# A nanobody against the helix and strand face of PurS

The surface this nanobody covers on PurS, a bacterial subunit of phosphoribosylformylglycinamidine synthase, spans a helix, a neighboring strand and nearby loops. CDR3 lies along the helix and strand, while CDR2 and the framework meet the loops.

Target: MKNFSATVRVHKKQAVADPEGKTIGKALNRLGYNNVKKIRLGKVFSVEISAEGIKNAREIVEKISREILSNPIIEDFDFDIKETA

Starting nanobody: QVQLQESGGGLVAAGGSLRLSCAASGNTSGIRDMGWYRQAPGKERELVASITEGGGTVYADSVKGRFTISRDNAKNTVYLAMASLKPEDTAVYYCAALVKEIGDGDVLRYRQKLYWGQGTQVTVSS

Predicted structure:
Amino acid sequence: MKNFSATVRVHKKQAVADPEGKTIGKALNRLGYNNVKKIRLGKVFSVEISAEGIKNAREIVEKISREILSNPIIEDFDFDIKETA
Amino acid sequence: QVQLQESGGGLVAAGGSLRLSCAASGNTSGIRDMGWYRQAPGKERELVASITEGGGTVYADSVKGRFTISRDNAKNTVYLAMASLKPEDTAVYYCAALVKEIGDGDVLRYRQKLYWGQGTQVTVSS
């Protein structure tokens, strides 16, 4: 077993409403940042796991990202994995 | 590389129906989501509908209840059934596929990239 660190980034699909992003956008416009056309919120997860190797780690992180960390109907994700000491 | 080929566009009267198809070819094993976008003249390309490999769907508000997306994973084909068509549905419709891509190195990088078809014209006359 080896140790891995993953950074998982989750964001809503383009067509999905993002009320928090809209609220932030309105605040930016009121503050004079009128060049900001769109801003959208996302989530980042730091994940530490043990696995037999990098391929096994990728399979585990991909599964939890799809099943637990995101809702694949309304969200997409990406991630990086590196082995740690 | 993934190649996408749309078909089924054309001219239809308001209130009519059309069914779009899009077949994926090439390295299709990484396809996660498939979907349809559209672009009317002078407007930005917008998502119409998407469907996950497990069958979950998302629709733009403007098409809910009128359009249905479906897919045949065995054929790597996505469909868009369009009913109760309106003149404002007139656009070029683009098939899209979201494909996972894995890059190796000191850091394994898992990414998702959109691939696009050539587009098919849908024109709804009044």

Numbering runs sequentially along each chain, with no antibody scheme. All structures and binding changes here are computed, not measured in the lab.

## CDR3 along the helix and strand

Trial 1 combines G30S, K100P, D104Y and Q112R. The binder's Lys100 pairs with target Glu62 but sits near Arg58, Gln112 grazes Asp76 and Phe77, and Gly30 and Asp104 have no steady partner. In a word, the prediction is: better. Arg112 forms a salt bridge with Asp76 and rests against Phe77, while Tyr104 brushes Lys55. Improved charge matching may help, though no mutation is isolated. This becomes the working design.

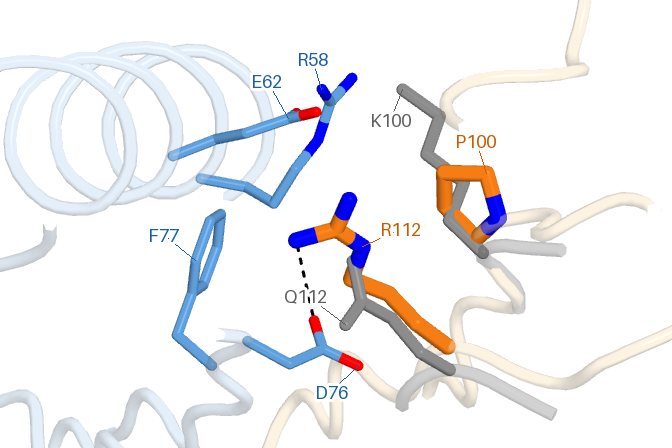
Q112R and K100P near target Arg58, Glu62, Asp76 and Phe77, with old side chains gray, new ones orange and target residues blue. Here and below, any dashes link polar atoms that lie close in one sampled model; the description keeps to bonds found in a majority of the models.

Trial 2 tests Y110N. Tyr110 nestles against target Glu62, Phe77 and Phe79, hydrogen bonds to Glu62, and pairs backbones with Phe79. Judged against the working design, predicted binding is greatly diminished. No reliable pose emerges, probably because asparagine cannot fill the ring's space.

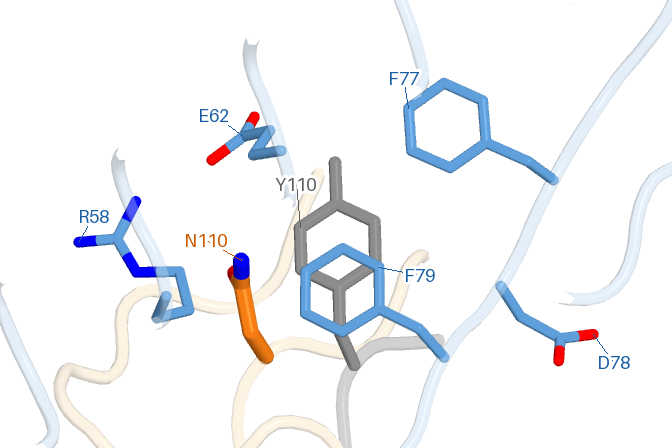
Y110N overlaid on the earlier pose, near target Glu62, Phe77 and Phe79.

Trial 3 pairs Y110N with D33W, replacing CDR1's salt bridge partner for target Lys13. Under these mutations, predicted affinity falls steeply. The pose is again uncertain, and since Y110N does that alone, we learn little about tryptophan.

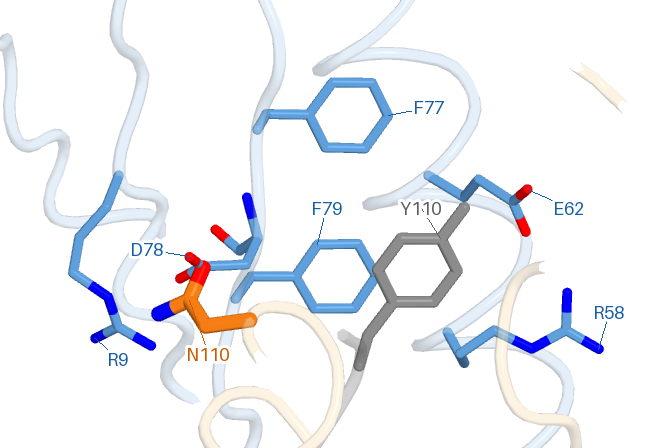
Y110N on the earlier pose, beside target Arg58, Glu62 and Phe79.

Trial 4 tries L108F. Leu108 touches target Ile54, Arg58 and Ile81, and pairs backbones with Ile81. The predicted effect is strongly detrimental. Phenylalanine keeps those contacts, but the binder's Ile102 loses Arg58, suggesting that the ring crowds its neighbor.

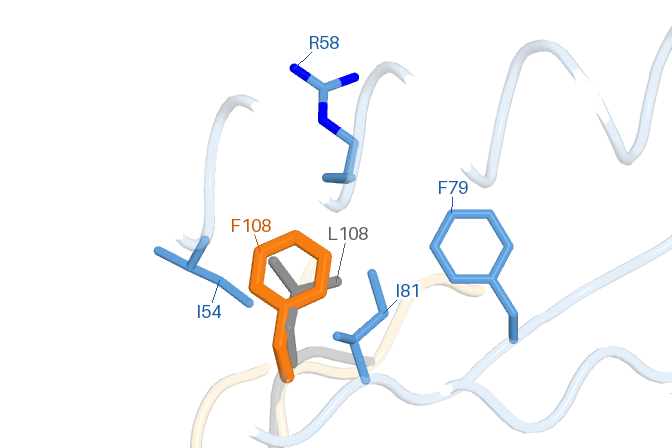
L108F among target Ile54, Arg58 and Ile81.

## CDR2 and CDR3 across the face

Trial 5 makes S50V in CDR2, where serine grazes target Lys13. With valine in place, the binder is expected to hold more loosely. Valine gains contact with target Ile73, so the contacts don't explain the loss.

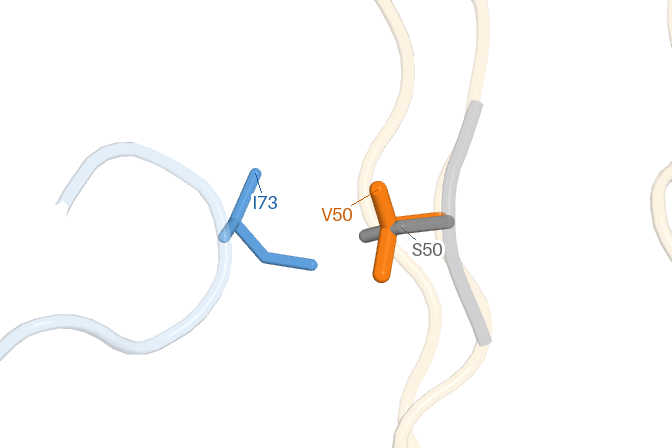
S50V beside target Ile73, with the old binder laid onto the new pose.

Trial 6 brings G56L, I102T, R109S and R111N. Gly56 skims target Ile73, Ile102 leans on Arg58, and Arg109 brushes Phe79 and Asp80. Arg111, though near target Arg9, touches Asp78, bonds to Phe79's backbone and forms a salt bridge with Asp80. The prediction, in short: much worse. No dependable pose remains, perhaps partly because an acidic stretch loses its arginine partner.

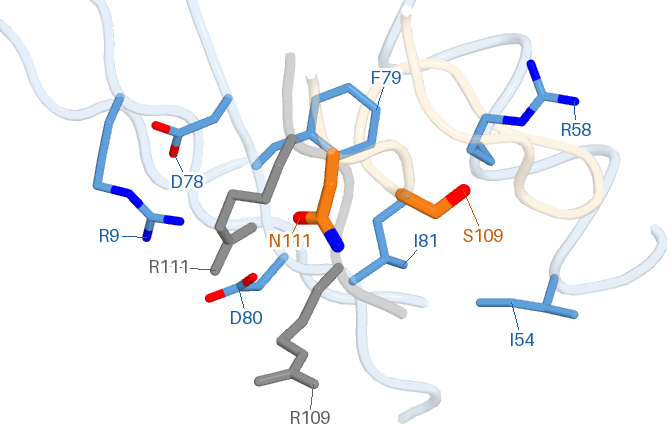
R111N and R109S on the earlier pose, near target Asp78, Phe79 and Asp80.

Trial 7 combines I102L and Y110R, changing the residues against target Arg58 and the Glu62, Phe77 and Phe79 cluster. Relative to the working design, modelled binding is far weaker, with no settled pose. Arginine could in principle pair with Glu62, but likely substitutes poorly for a ring beside phenylalanines.

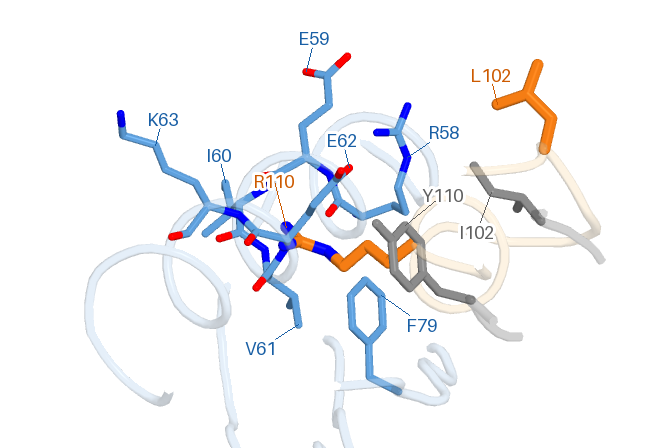
Y110R and I102L on the earlier pose, near target Arg58, Glu62 and Phe79.

Trial 8 tests V58L, where the binder's valine only skims target Val16 and Ile73. Under V58L, predicted affinity goes up. Leucine's longer reach seems to seat this edge better: it rests against Val16, while the binder's Thr52 gains Pro72 and Ile73, and Tyr110 gains target Arg58. V58L joins the working design.

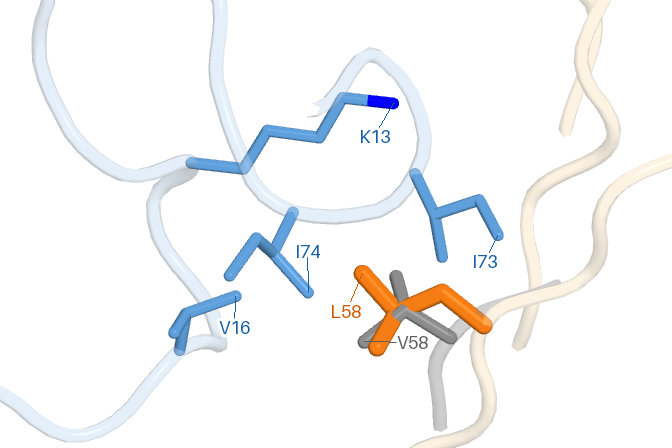
V58L near target Val16, Ile73 and Ile74.

Trial 9 makes Y110I and R111A, replacing the ring between target helix and strand and the salt bridge partner of Asp80. The computed effect is severely unfavorable, leaving no trustworthy pose. Hydrophobic side chains alone apparently cannot stand in for this pair.

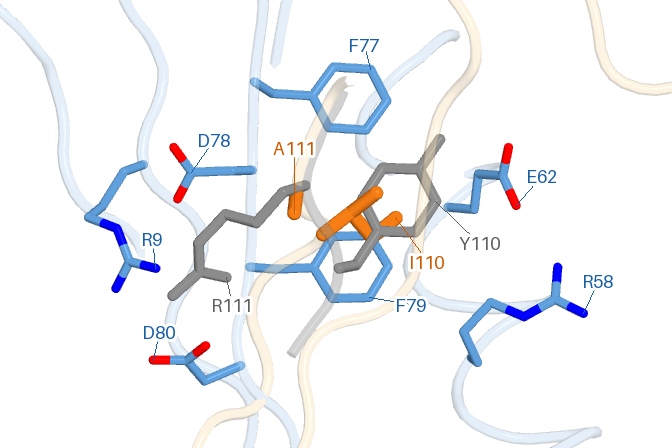
Y110I and R111A on the earlier pose, near target Glu62, Phe79 and Asp80.

Trial 10 introduces R109H, Y110N, R111L and R112K across the segment lining target Asp76 through Asp80. So mutated, the binder is predicted to hold far more loosely. The pose is unresolved, which Y110N alone could explain.

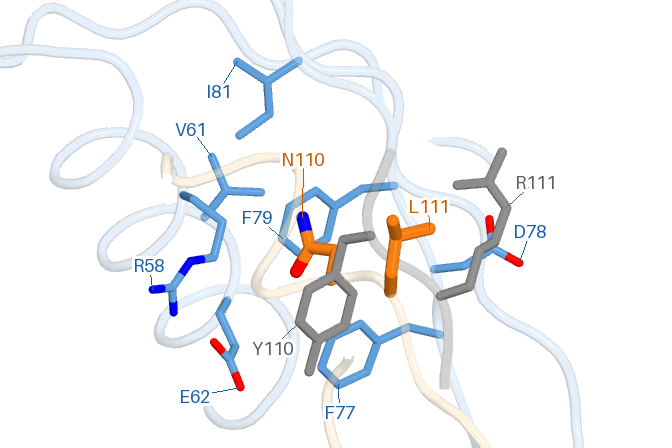
Y110N and R111L on the earlier pose, near target Phe77, Asp78 and Phe79.

## CDR1 and its neighbors

Trial 11 combines D33V, T52F, G56Y and L58W. Asp33 pairs with target Lys13, Thr52 touches Pro72 and Ile73, Gly56 grazes Ile73, and Leu58 meets Val16. Summed up, the prediction is much worse. The new rings reach Pro72 or Ile73, but the salt bridge disappears and framework Leu47 loses target Ala15. Lost charge and crowding are both plausible causes.

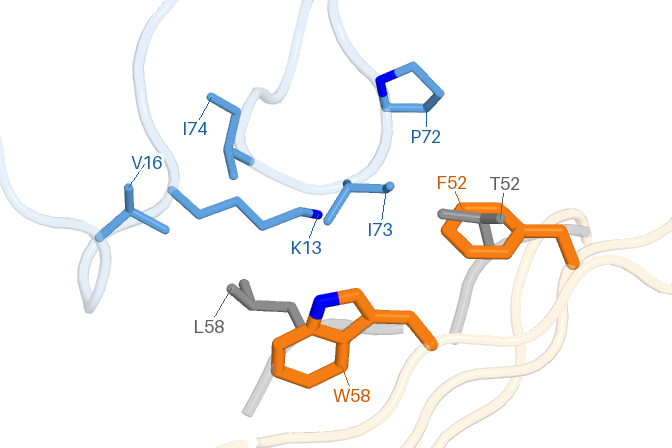
T52F and L58W near target Val16, Pro72 and Ile73.

Trial 12 tries R32G and R109I. Arg32 forms a salt bridge with target Glu62, and Arg109 lightly touches Phe79 and Asp80. Against the working design, predicted binding is diminished. Isoleucine keeps those light contacts, glycine makes none, and the binder's Asp33 now sits near the like-charged target Asp76. The lost salt bridge is the likelier cause.

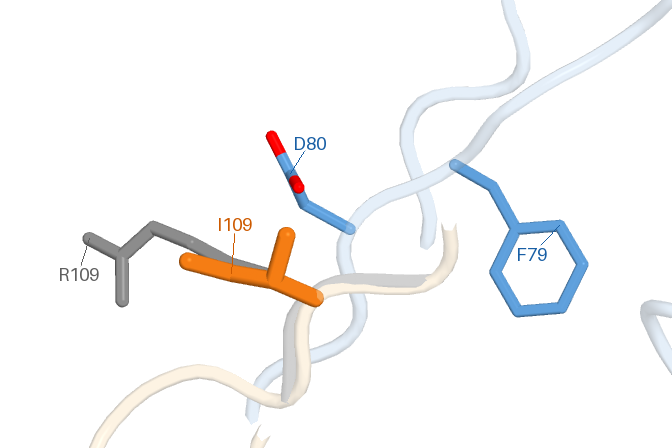
R109I beside target Phe79 and Asp80.

Trial 13 makes D33F alone, at the partner of target Lys13. Expected affinity drops sharply. Phenylalanine lies against Lys13 but cannot balance its charge, and the binder's Leu58 loses Val16. This site appears to want an acid.

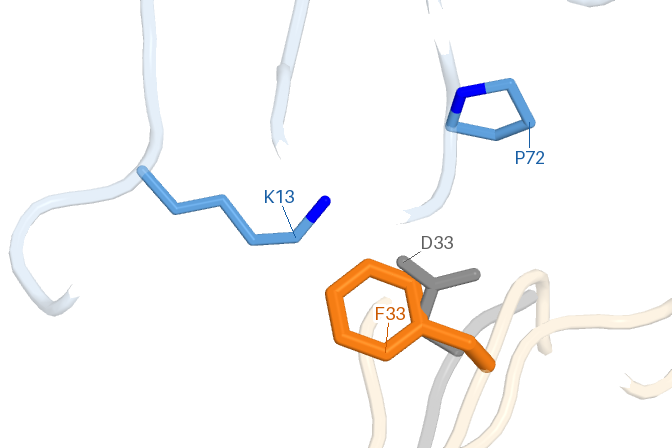
D33F near target Lys13 and Pro72.

Trial 14 brings R32A, T52S, Y110F and R112K. Arg32 and Tyr110 both bond to target Glu62, Thr52 touches Pro72 and Ile73, and Arg112 engages Asp76 and Phe77. The predicted effect is detrimental. Both bonds to Glu62 vanish and Ser52 loses contact, while Lys112 keeps arginine's partners. Unlike the other replacements at 110, phenylalanine comes with a pose and retains the backbone pairing, suggesting that the ring matters.

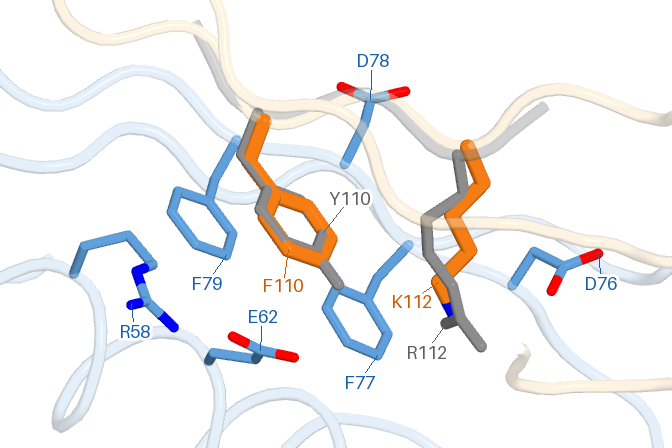
Y110F and R112K near target Glu62, Asp76, Phe77 and Phe79.

## CDR3 beside the helix

Trial 15 retests L108F, now alongside V58L. Leu108 touches target Ile54 and Arg58 and pairs backbones with Ile81. With this swap, the binder is predicted to hold more loosely. Phenylalanine adds side-chain contact with Ile81 and the binder's Val107 reaches Lys82, but Ile102 again loses Arg58, consistent with crowding.

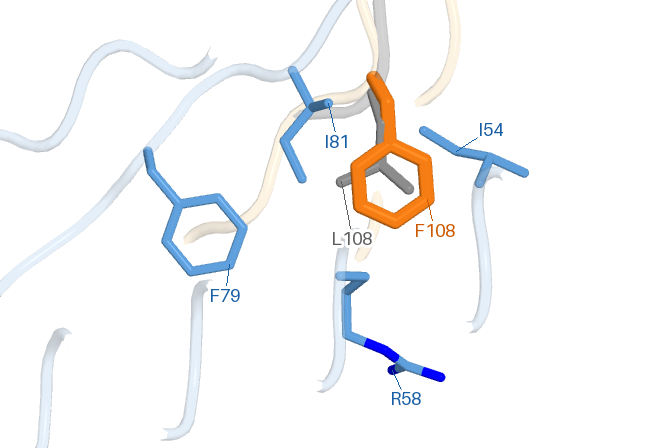
L108F beside target Ile54, Arg58, Phe79 and Ile81.

Trial 16 pairs P100A with G103E. Pro100 grazes target Glu62, and Gly103 has no steady partner. The one-word prediction: better. Neither new residue makes steady contact, but Tyr104 settles against target Lys55 and Leu108 against Ile81, while Leu58 and Tyr110 ease away from target Val16 and Arg58, respectively. The benefit may come indirectly, through loop shape. Both mutations enter the working design.

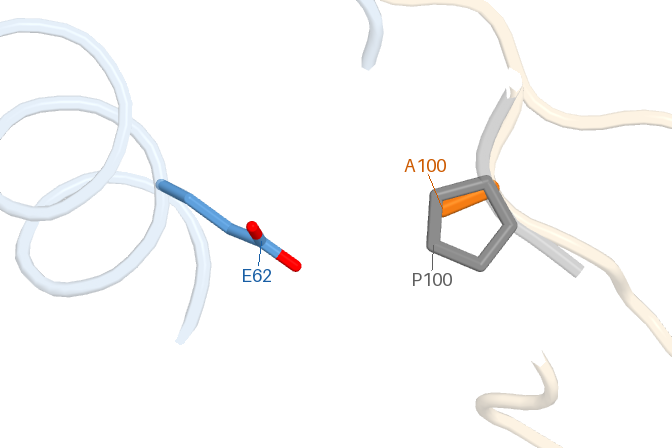
P100A near target Glu62.

Trial 17 combines L58N, A100K, E103T and R112Q. Leu58 skims target Val16 and Ile73, Arg112 engages Asp76 and Phe77, and Ala100 and Glu103 lack steady partners. Compared with the working design, modelled binding is greatly reduced. Asn58 touches Ile73, Thr103 stays free, and Lys100 pairs with Glu62 but sits near target Arg58. Gln112 bonds to Phe77's backbone without bridging to Asp76. Restoring the starting residues at 100 and 112 may undo trial 1's charge matching.

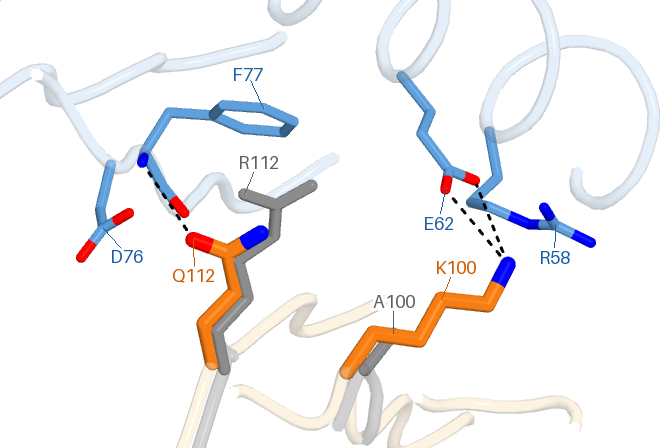
R112Q and A100K near target Arg58, Glu62, Asp76 and Phe77.

## The whole interface

The best design comes from trial 16. It carries G30S, V58L, K100A, G103E, D104Y and Q112R, and is predicted to bind far better than the start, with a confidently modelled interface.

Final nanobody: QVQLQESGGGLVAAGGSLRLSCAASGNTSSIRDMGWYRQAPGKERELVASITEGGGTLYADSVKGRFTISRDNAKNTVYLAMASLKPEDTAVYYCAALVAEIEYGDVLRYRRKLYWGQGTQVTVSS

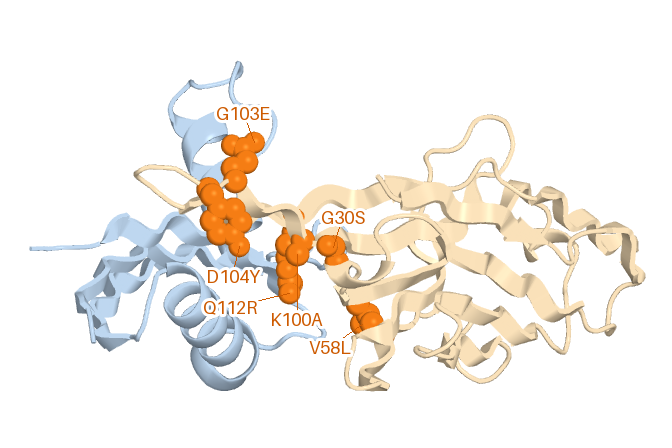
The final complex, with the target pale blue, the binder pale orange and mutated side chains as orange spheres.

The predictions favor a CDR3 that pairs backbones with the target strand through positions 108 and 110. Position 110 wants an aromatic ring against Phe77 and Phe79, with tyrosine adding a hydrogen bond to Glu62. Position 108 prefers leucine to phenylalanine, seemingly leaving room for Ile102 against target Arg58.

Around that core, the favored designs match charges: binder Asp33 with target Lys13, Arg32 with Glu62, Arg111 with Asp80 and Arg112 with Asp76. The evidence is most direct for Asp33, since the arginines change only in combinations. Leucine suits binder position 58, and the best design has tyrosine at 104 and alanine at 100.

The predictions argue against nonaromatic residues at 110, hydrophobic replacements for Asp33, valine at 50 and, more tentatively, lysine at 100 or several large rings in CDR2. On this surface, an added contact does not by itself mean stronger predicted binding.